Our target is septicolysin from Acinetobacter, or possibly just one domain of it. The site is a helical surface, largely hydrophobic, with polar and charged residues at its edges.

The target sequence: MTIAEALLLRIELITKRDALQQRINNNLLIKSDAKLEDAPHILIREAFSVNREIYELTNRIEATNAVTKTIHGRKVLNVLADRKALLNQQRIIQQAIDKINVDYHLYKQDASWIHTITMNDLQKHYDEVTAQLHQCNLEIFASNWQIDLI

We start from this 71-residue minibinder: MREDLAEELADLAEELARKQKKAPSPAFAPAFDKVMGAMFGDDPEAGAKALQSLIARMKKLLSEEDDDDDE

Computed backbone of the complex, before any changes:
């Protein structure tokens, strides 16, 4: 199976683990006159089995990424690191945007406060980072369908 | 469900690898990037639940770009 198919399978397994968690939670306490539908210890064992599958699959994905290049000849790990850096750049700018919106509301009647960067400048930086992130995602996605899991 | 989504994403991968086809909807890039975020587990707990909704939105955008409604 390809890396992309493995990522989709991992999401399915995570969804299954979440469903098992809800069933565990719903069977911890019952009314004294009710019948227990599922024993929590059985559900926990099943959840642990699914959890093991998730991390076995994750280990295979990471091992594959460590030895693979993208369709552009870049190491997959380097493109993934660039992607994480861009996500953090987005977060930094978004936090500044959120803060300047809050400060504007609180200080709009006090002329002793000035903005040192405009909302337009913040939005421009956000859009530039977003465009770079999109190119990173395109490169990774295209490669993920051509690379088989080891 | 999973196999249908895998086929749709595989078709997308082939199209993207073949060429940068022109000018998808302005909504496509943000939707695609959210699918990628969910697939990579940028937010692991929200990612599993949100992925189904994000893929459905992206499939709708792919439909609109291709055949049904160019004119």
């Amino acid at each position: 199976m390809t890396i992309a198919e493995a990522l989709l399978l991992r999401i399915e397994l995570i969804t299954k683990r979440d469903a098992l968690q809800q069933r565990i939670n719903n069977n911890l306490l019952i009314k004294s006159d009710a019948k227990l539908e599922d024993a929590p210890h059985i559900l926990i064992r099943e959840a642990f089995s699914v959890n093991r599958e998730i991390y076995e699959l994750t280990n295979r994905i990471e091992a594959t990424n460590a030895v693979t290049k993208t369709i552009h000849g870049r190491k997959v790990l380097n493109v993934l690191a660039d992607r994480k850096a861009l996500l953090n750049q987005q977060r930094i700018i978004q936090q500044a945007i959120d803060k300047i919106n809050v400060d504007y509301h609180l200080y709009k009647q006090d002329a002793s406060w000035i903005h040192t960067i405009t909302m337009n400048d913040l939005q421009k930086h956000y859009d530039e980072v977003t465009a770079q992130l999109h190119q990173c995602n395109l490169e990774i996605f295209a490669s993920n369908w051509q690379i088989d899991l080891i | 469900m999973r196999e249908d989504l895998a086929e749709e994403l595989a078709d997308l991968a082939e199209e993207l690898a073949r060429k940068q086809k022109k000018a998808p909807s302005p909504a496509f890039a943000p939707a695609f990037d959210k699918v990628m975020g969910a697939m990579f587990g940028d937010d692991p707990e929200a990612g599993a639940k949100a992925l189904q909704s994000l893929i459905a939105r992206m499939k709708k955008l792919l439909s609109e770009e291709d055949d049904d409604d160019d004119e």

At the outset, the binder's first and third helices do most of the work, covering the target's Leu8, Phe141 and Trp145 and extending to its His134 and Arg83. Every structure here is a model, and every effect on binding is a prediction drawn from those models, never a measurement. Each step edits the incumbent, the best binder so far.

## Step 1: Ala6Met and Pro44Lys

Ala6, in the binder's first helix, grazes target Leu8 and Trp145, while Pro44, in a loop, has no lasting contact. The double variant is predicted to bind about as tightly as the incumbent, which stays. Met6 lies against target Glu5, Leu8 and Trp145, and Lys44 finds no partner. Extra contact need not bring a predicted gain.

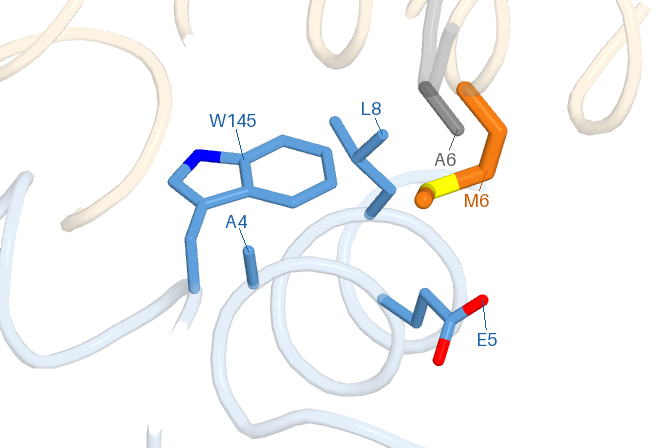
Ala6Met near target Glu5, Leu8 and Trp145, with the old side chain gray, the new one orange and target residues blue. These views use one predicted model apiece and draw its polar contacts as dashes; the text follows the consensus of the predictions, so the two can differ.

## Step 2: Pro44Ile

Now we change only that unengaged loop proline. With isoleucine there, the predicted verdict for binding is impairment. No reliable pose emerges, and contacts offer no explanation. Perhaps the loop accepts a flexible, polar lysine more readily than a branched hydrophobe.

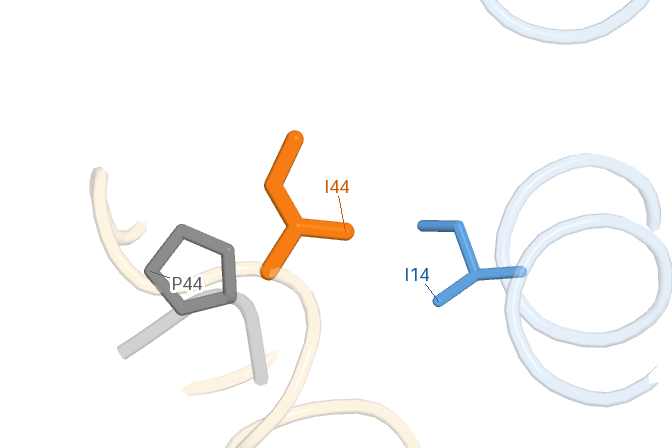
Pro44Ile beside target Ile14.

## Step 3: Ala10Leu

Ala10, in the first helix, rests on target Trp145. Given leucine, predicted binding drops. The model cannot place this variant with confidence, so we can only suspect that a branched side chain fits awkwardly against that ring.

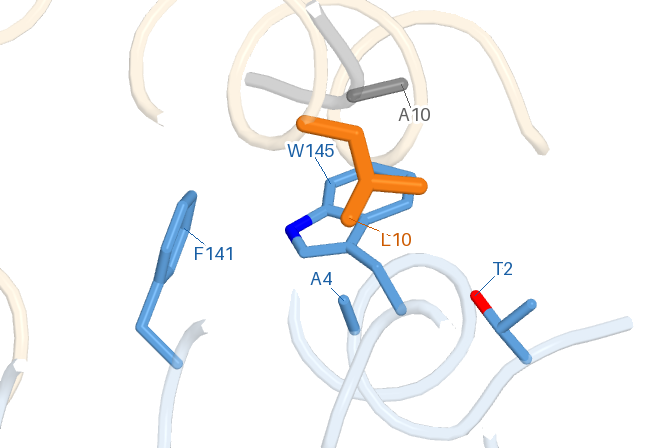
Ala10Leu laid onto the earlier pose, near target Phe141 and Trp145.

## Step 4: Ala10Ile and Met36Asn

We pair another change at Ala10, over target Trp145, with one at Met36, which reaches from the third helix to target Asn137, Ile140 and Phe141. This variant is expected to bind less tightly than the incumbent. Its pose is uncertain. A short, polar asparagine probably covers that patch poorly, but either edit could be responsible.

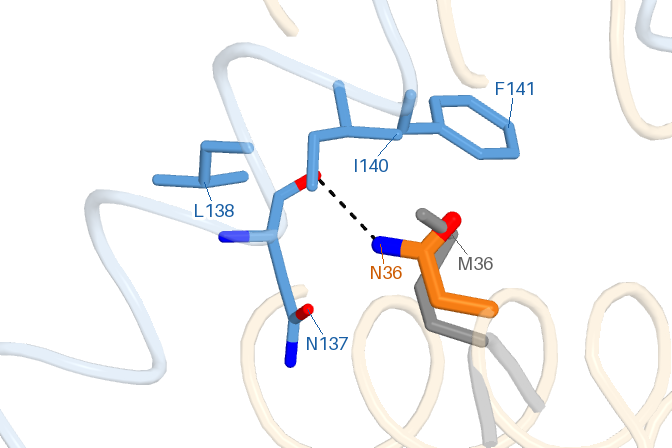
Met36Asn among target Asn137, Leu138, Ile140 and Phe141.

## Step 5: Leu9Ile

Leu9, in the first helix, nestles among target Leu8, Phe141 and Trp145. If isoleucine goes in, we expect binding to suffer. There is no dependable pose to inspect. The two residues are isomers, which suggests that shape matters here, or that branching near the backbone unsettles the helix.

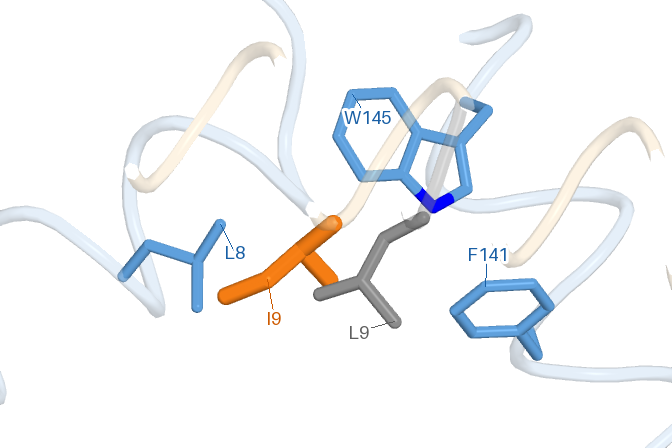
Leu9Ile laid onto the earlier pose, with target Leu8, Phe141 and Trp145.

## Step 6: Ala29Leu

Ala29, in the third helix, sits against target His134. With leucine, computed binding falls. The variant settles into no convincing pose; there may be room here only for something small.

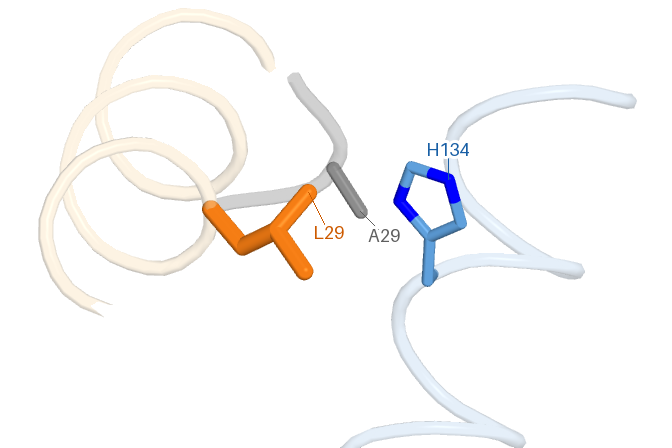
Ala29Leu beside target His134.

## Step 7: Pro24Asp

Pro24, in the second helix, has no steady hold on the target. Taken alone, the aspartate variant is predicted to bind more tightly, and it becomes the incumbent. Asp24 hydrogen-bonds to target His134 and Gln135. Next door, the binder's Ala23 gains a backbone hydrogen bond to target His134 and leans on Leu138. The carboxylate seems to suit this polar edge, and losing proline may let the backbone settle closer.

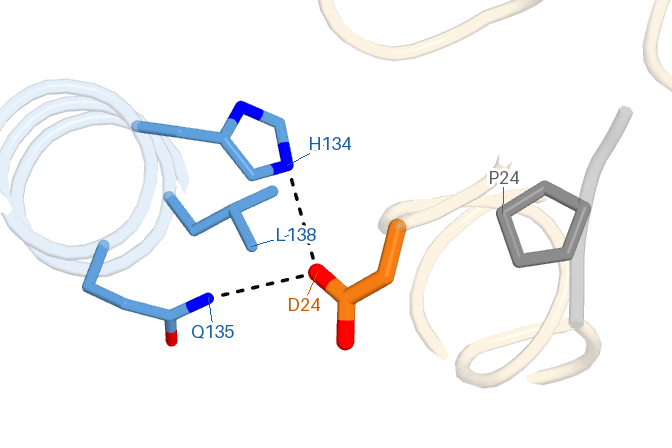
Pro24Asp with target His134, Gln135 and Leu138, the old binder laid onto the new pose.

## Step 8: Phe32Met

Phe32, in the third helix, lies among target His134, Asn137, Leu138 and Phe141. Introduce methionine, and the predicted verdict is severe impairment. No trustworthy pose remains. Methionine is hydrophobic too, so the site probably needs the ring's broad, rigid face.

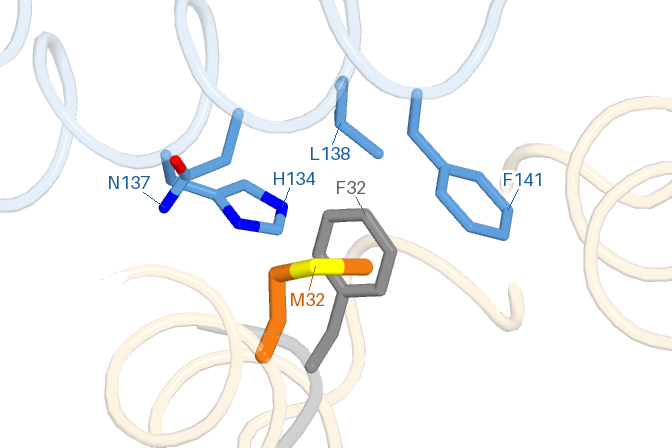
Phe32Met laid onto the earlier pose, with target His134, Asn137, Leu138 and Phe141.

## Step 9: Phe32Asp

We take the same ring, in the same pocket, and substitute aspartate. Predicted binding drops sharply, again without a credible pose. The ring's packing would be lost here too, with the likely added cost of burying a charge.

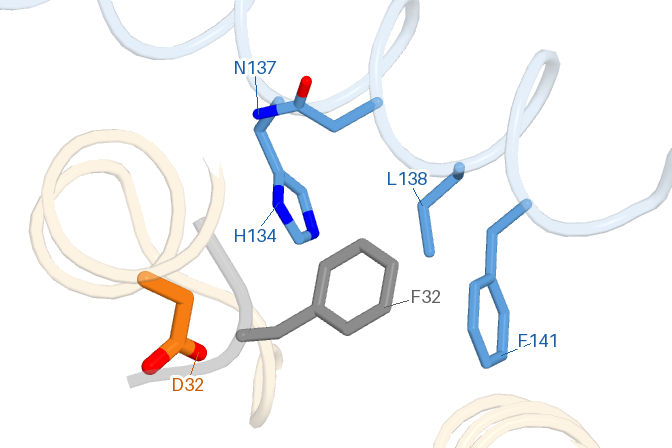
Phe32Asp laid onto the earlier pose, with target His134, Asn137, Leu138 and Phe141.

## Step 10: Phe40Pro

Phe40, late in the third helix, covers target Leu7, Leu80, Arg83 and Ile140. The proline variant is predicted to bind less tightly than the incumbent. Pro40 trades that packing for a backbone hydrogen bond to target Arg10, and neighboring contacts shuffle. Proline likely leaves the hydrophobic patch bare and may distort the helix.

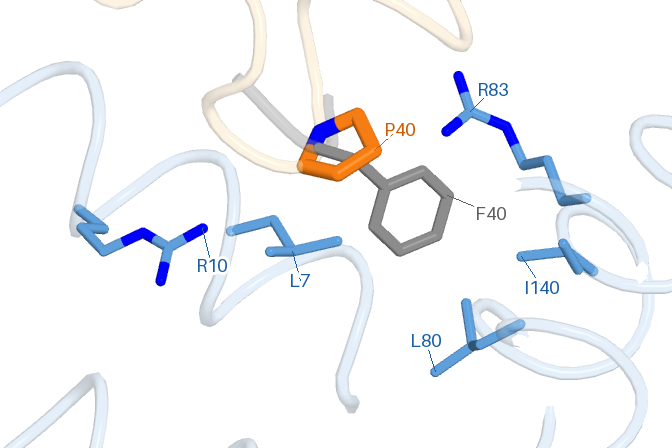
Phe40Pro among target Leu7, Arg10, Leu80, Arg83 and Ile140.

## Step 11: Ala48Leu

Ala48, in the fourth helix, only brushes target Ile11, Glu12 and Thr15. With leucine, the predicted verdict is a large improvement, and we have a new incumbent. Leu48 presses against target Leu8, Ile11 and Glu12. It appears to fill a mostly hydrophobic gap that alanine is too short to bridge.

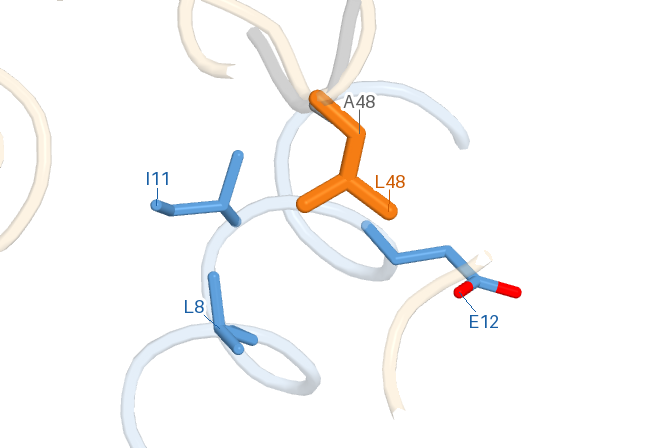
Ala48Leu with target Leu8, Ile11 and Glu12.

## Step 12: Asp42Phe and Ala46Gly

Both are loop residues: Asp42 forms a salt bridge with target Arg83, and Ala46 skims target Ile11 and Thr15. Given both edits, modelled binding drops. Phe42 rests on target Arg10 and Thr58, Gly46 holds nothing, and the binder's Asp24 loses its bond to target His134. The missing salt bridge or a floppier loop could be the cause; we cannot separate them.

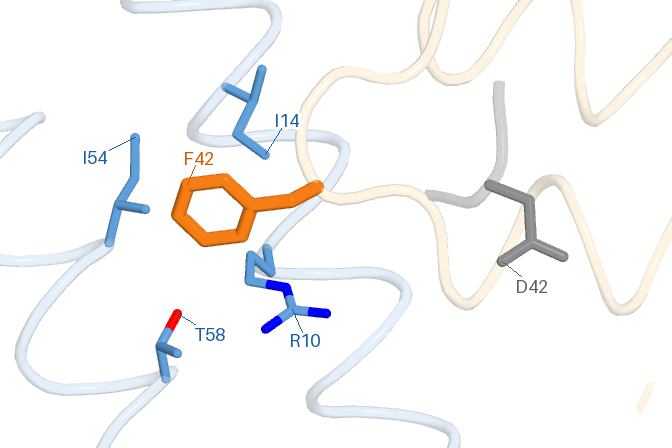
Asp42Phe with target Arg10, Ile14, Ile54 and Thr58, the old binder laid onto the new pose.

## Step 13: Leu12Tyr

Leu12, in the first helix, leans on target Phe141. The tyrosine variant is expected to bind far less tightly. Tyr12 hardly reaches that ring, perhaps because a long, rigid side chain with a polar tip cannot tuck in as leucine does.

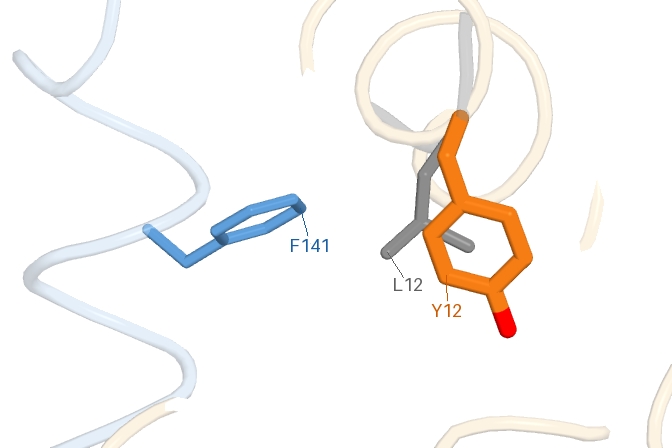
Leu12Tyr beside target Phe141.

## Step 14: Ala10Arg and Phe40Leu

In the incumbent, Ala10 just grazes target Gln146, while Phe40 covers target Leu7, Leu80, Arg83, Ile140 and Trp145. With both edits, the predicted verdict is improvement, and the pair carries forward. Arg10 of the binder lies along target Trp145 and forms a salt bridge with Glu5. Leu40 keeps a smaller footprint, on target Arg83 and Ile140.

Arginine's slender chain and charged tip may suit position 10 better than branched hydrophobes, and leucine retains packing that proline gives up at position 40. Neither edit is tested alone, so the credit stays with the pair.

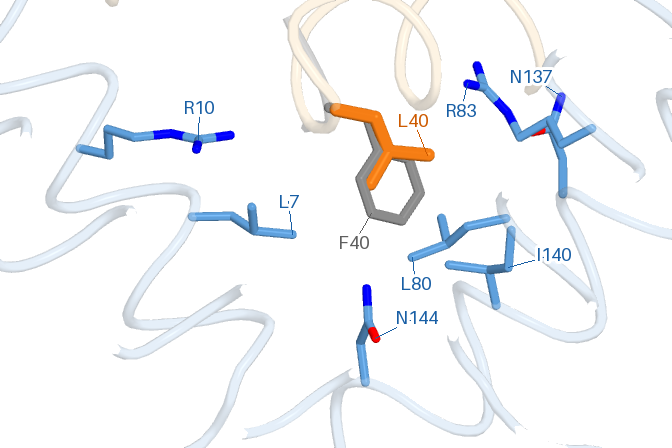
Phe40Leu near target Leu7, Leu80, Arg83 and Ile140.

## Step 15: Leu5Val and Leu9Gln

In the first helix, Leu5 lightly touches target Leu8, and Leu9 sits among target Leu8, Phe141 and Trp145. Given these edits, predicted binding drops steeply. Val5 meets target Leu8; Gln9 keeps Leu8 and Trp145 but loses Phe141. A polar amide in this hydrophobic cluster is the natural suspect, though valine may contribute.

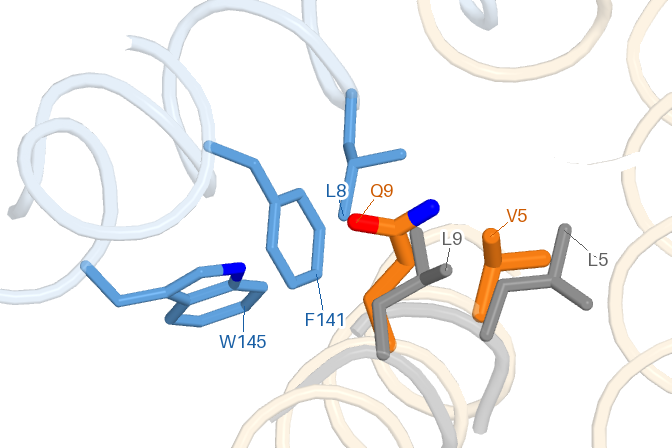
Leu9Gln and Leu5Val with target Leu8, Phe141 and Trp145.

## Step 16: Lys21Pro

Lys21, in the second helix, makes no persistent contact with the target. The proline variant is predicted to bind about as tightly as the incumbent, which we keep. Pro21 is equally unengaged, and the backbone apparently accommodates it.

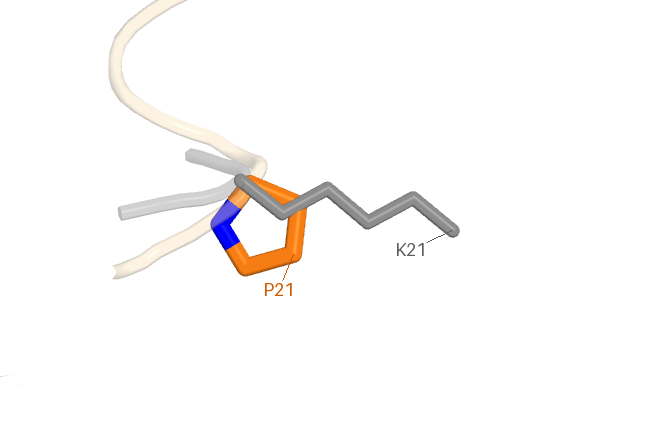
Lys21Pro, with no target residue close enough to be drawn.

## Step 17: Leu16His

Leu16, in the first helix, rests against target Phe141. If histidine is introduced, the predicted verdict is heavy impairment. His16 contacts target Leu138 instead, and the binder's Ala23 loses its own contact there. A polar ring is probably a poor cover for this hydrophobic surface.

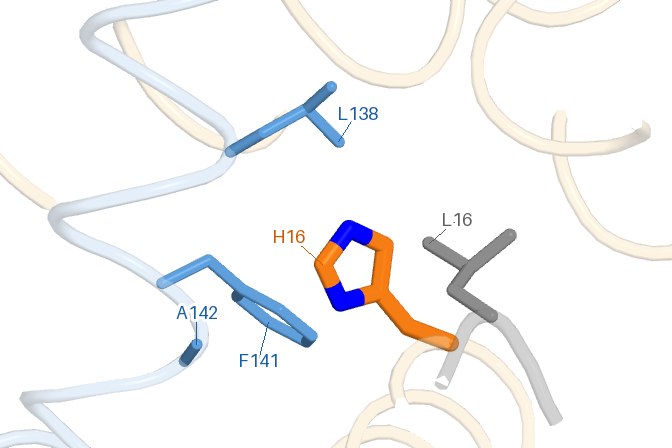
Leu16His with target Leu138, Phe141 and Ala142.

## What this target wants

The best design overall comes from step 14 and carries Ala10Arg, Pro24Asp, Phe40Leu and Ala48Leu. Its modelled interface is confident, and it is predicted to bind far better than the starting design.

Its sequence: MREDLAEELRDLAEELARKQKKADSPAFAPAFDKVMGAMLGDDPEAGLKALQSLIARMKKLLSEEDDDDDE

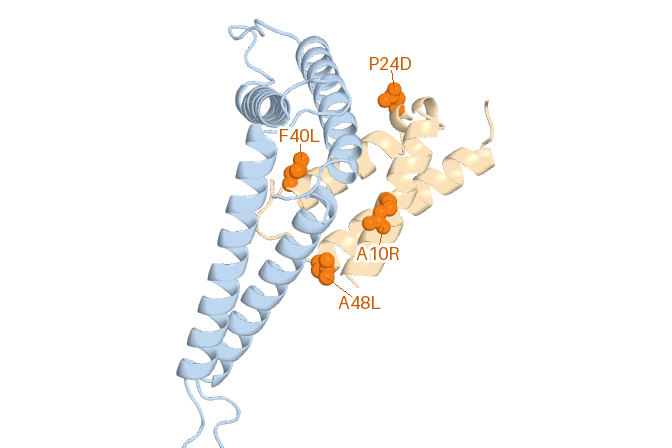
The final complex, with the target pale blue, the binder pale orange and side chains that differ from the start as orange spheres.

The predictions favor a closely fitted hydrophobic core around target Phe141: leucines at binder positions 9, 12 and 16, and phenylalanine at 32. The binder's Ala13 and Met36 also sit there, though neither is tested alone. Leucine at 48, reaching target Ile11, gives the largest predicted gain, while position 40 appears to want a hydrophobe against target Ile140.

Around that core, they favor matched polar partners: aspartate at 24 near target His134 and Gln135 and, alongside Leu40, arginine at 10 facing target Glu5. The binder's Asp33, Arg2 and Asp42 keep their polar links to target His134, Glu12 and Arg83, respectively, although their individual worth is untested.

Finally, the predictions discourage polar or differently shaped replacements in the core, leucine at 10 or 29, isoleucine at 44 and proline at 40. Added bulk seems to pay where there is a gap to fill.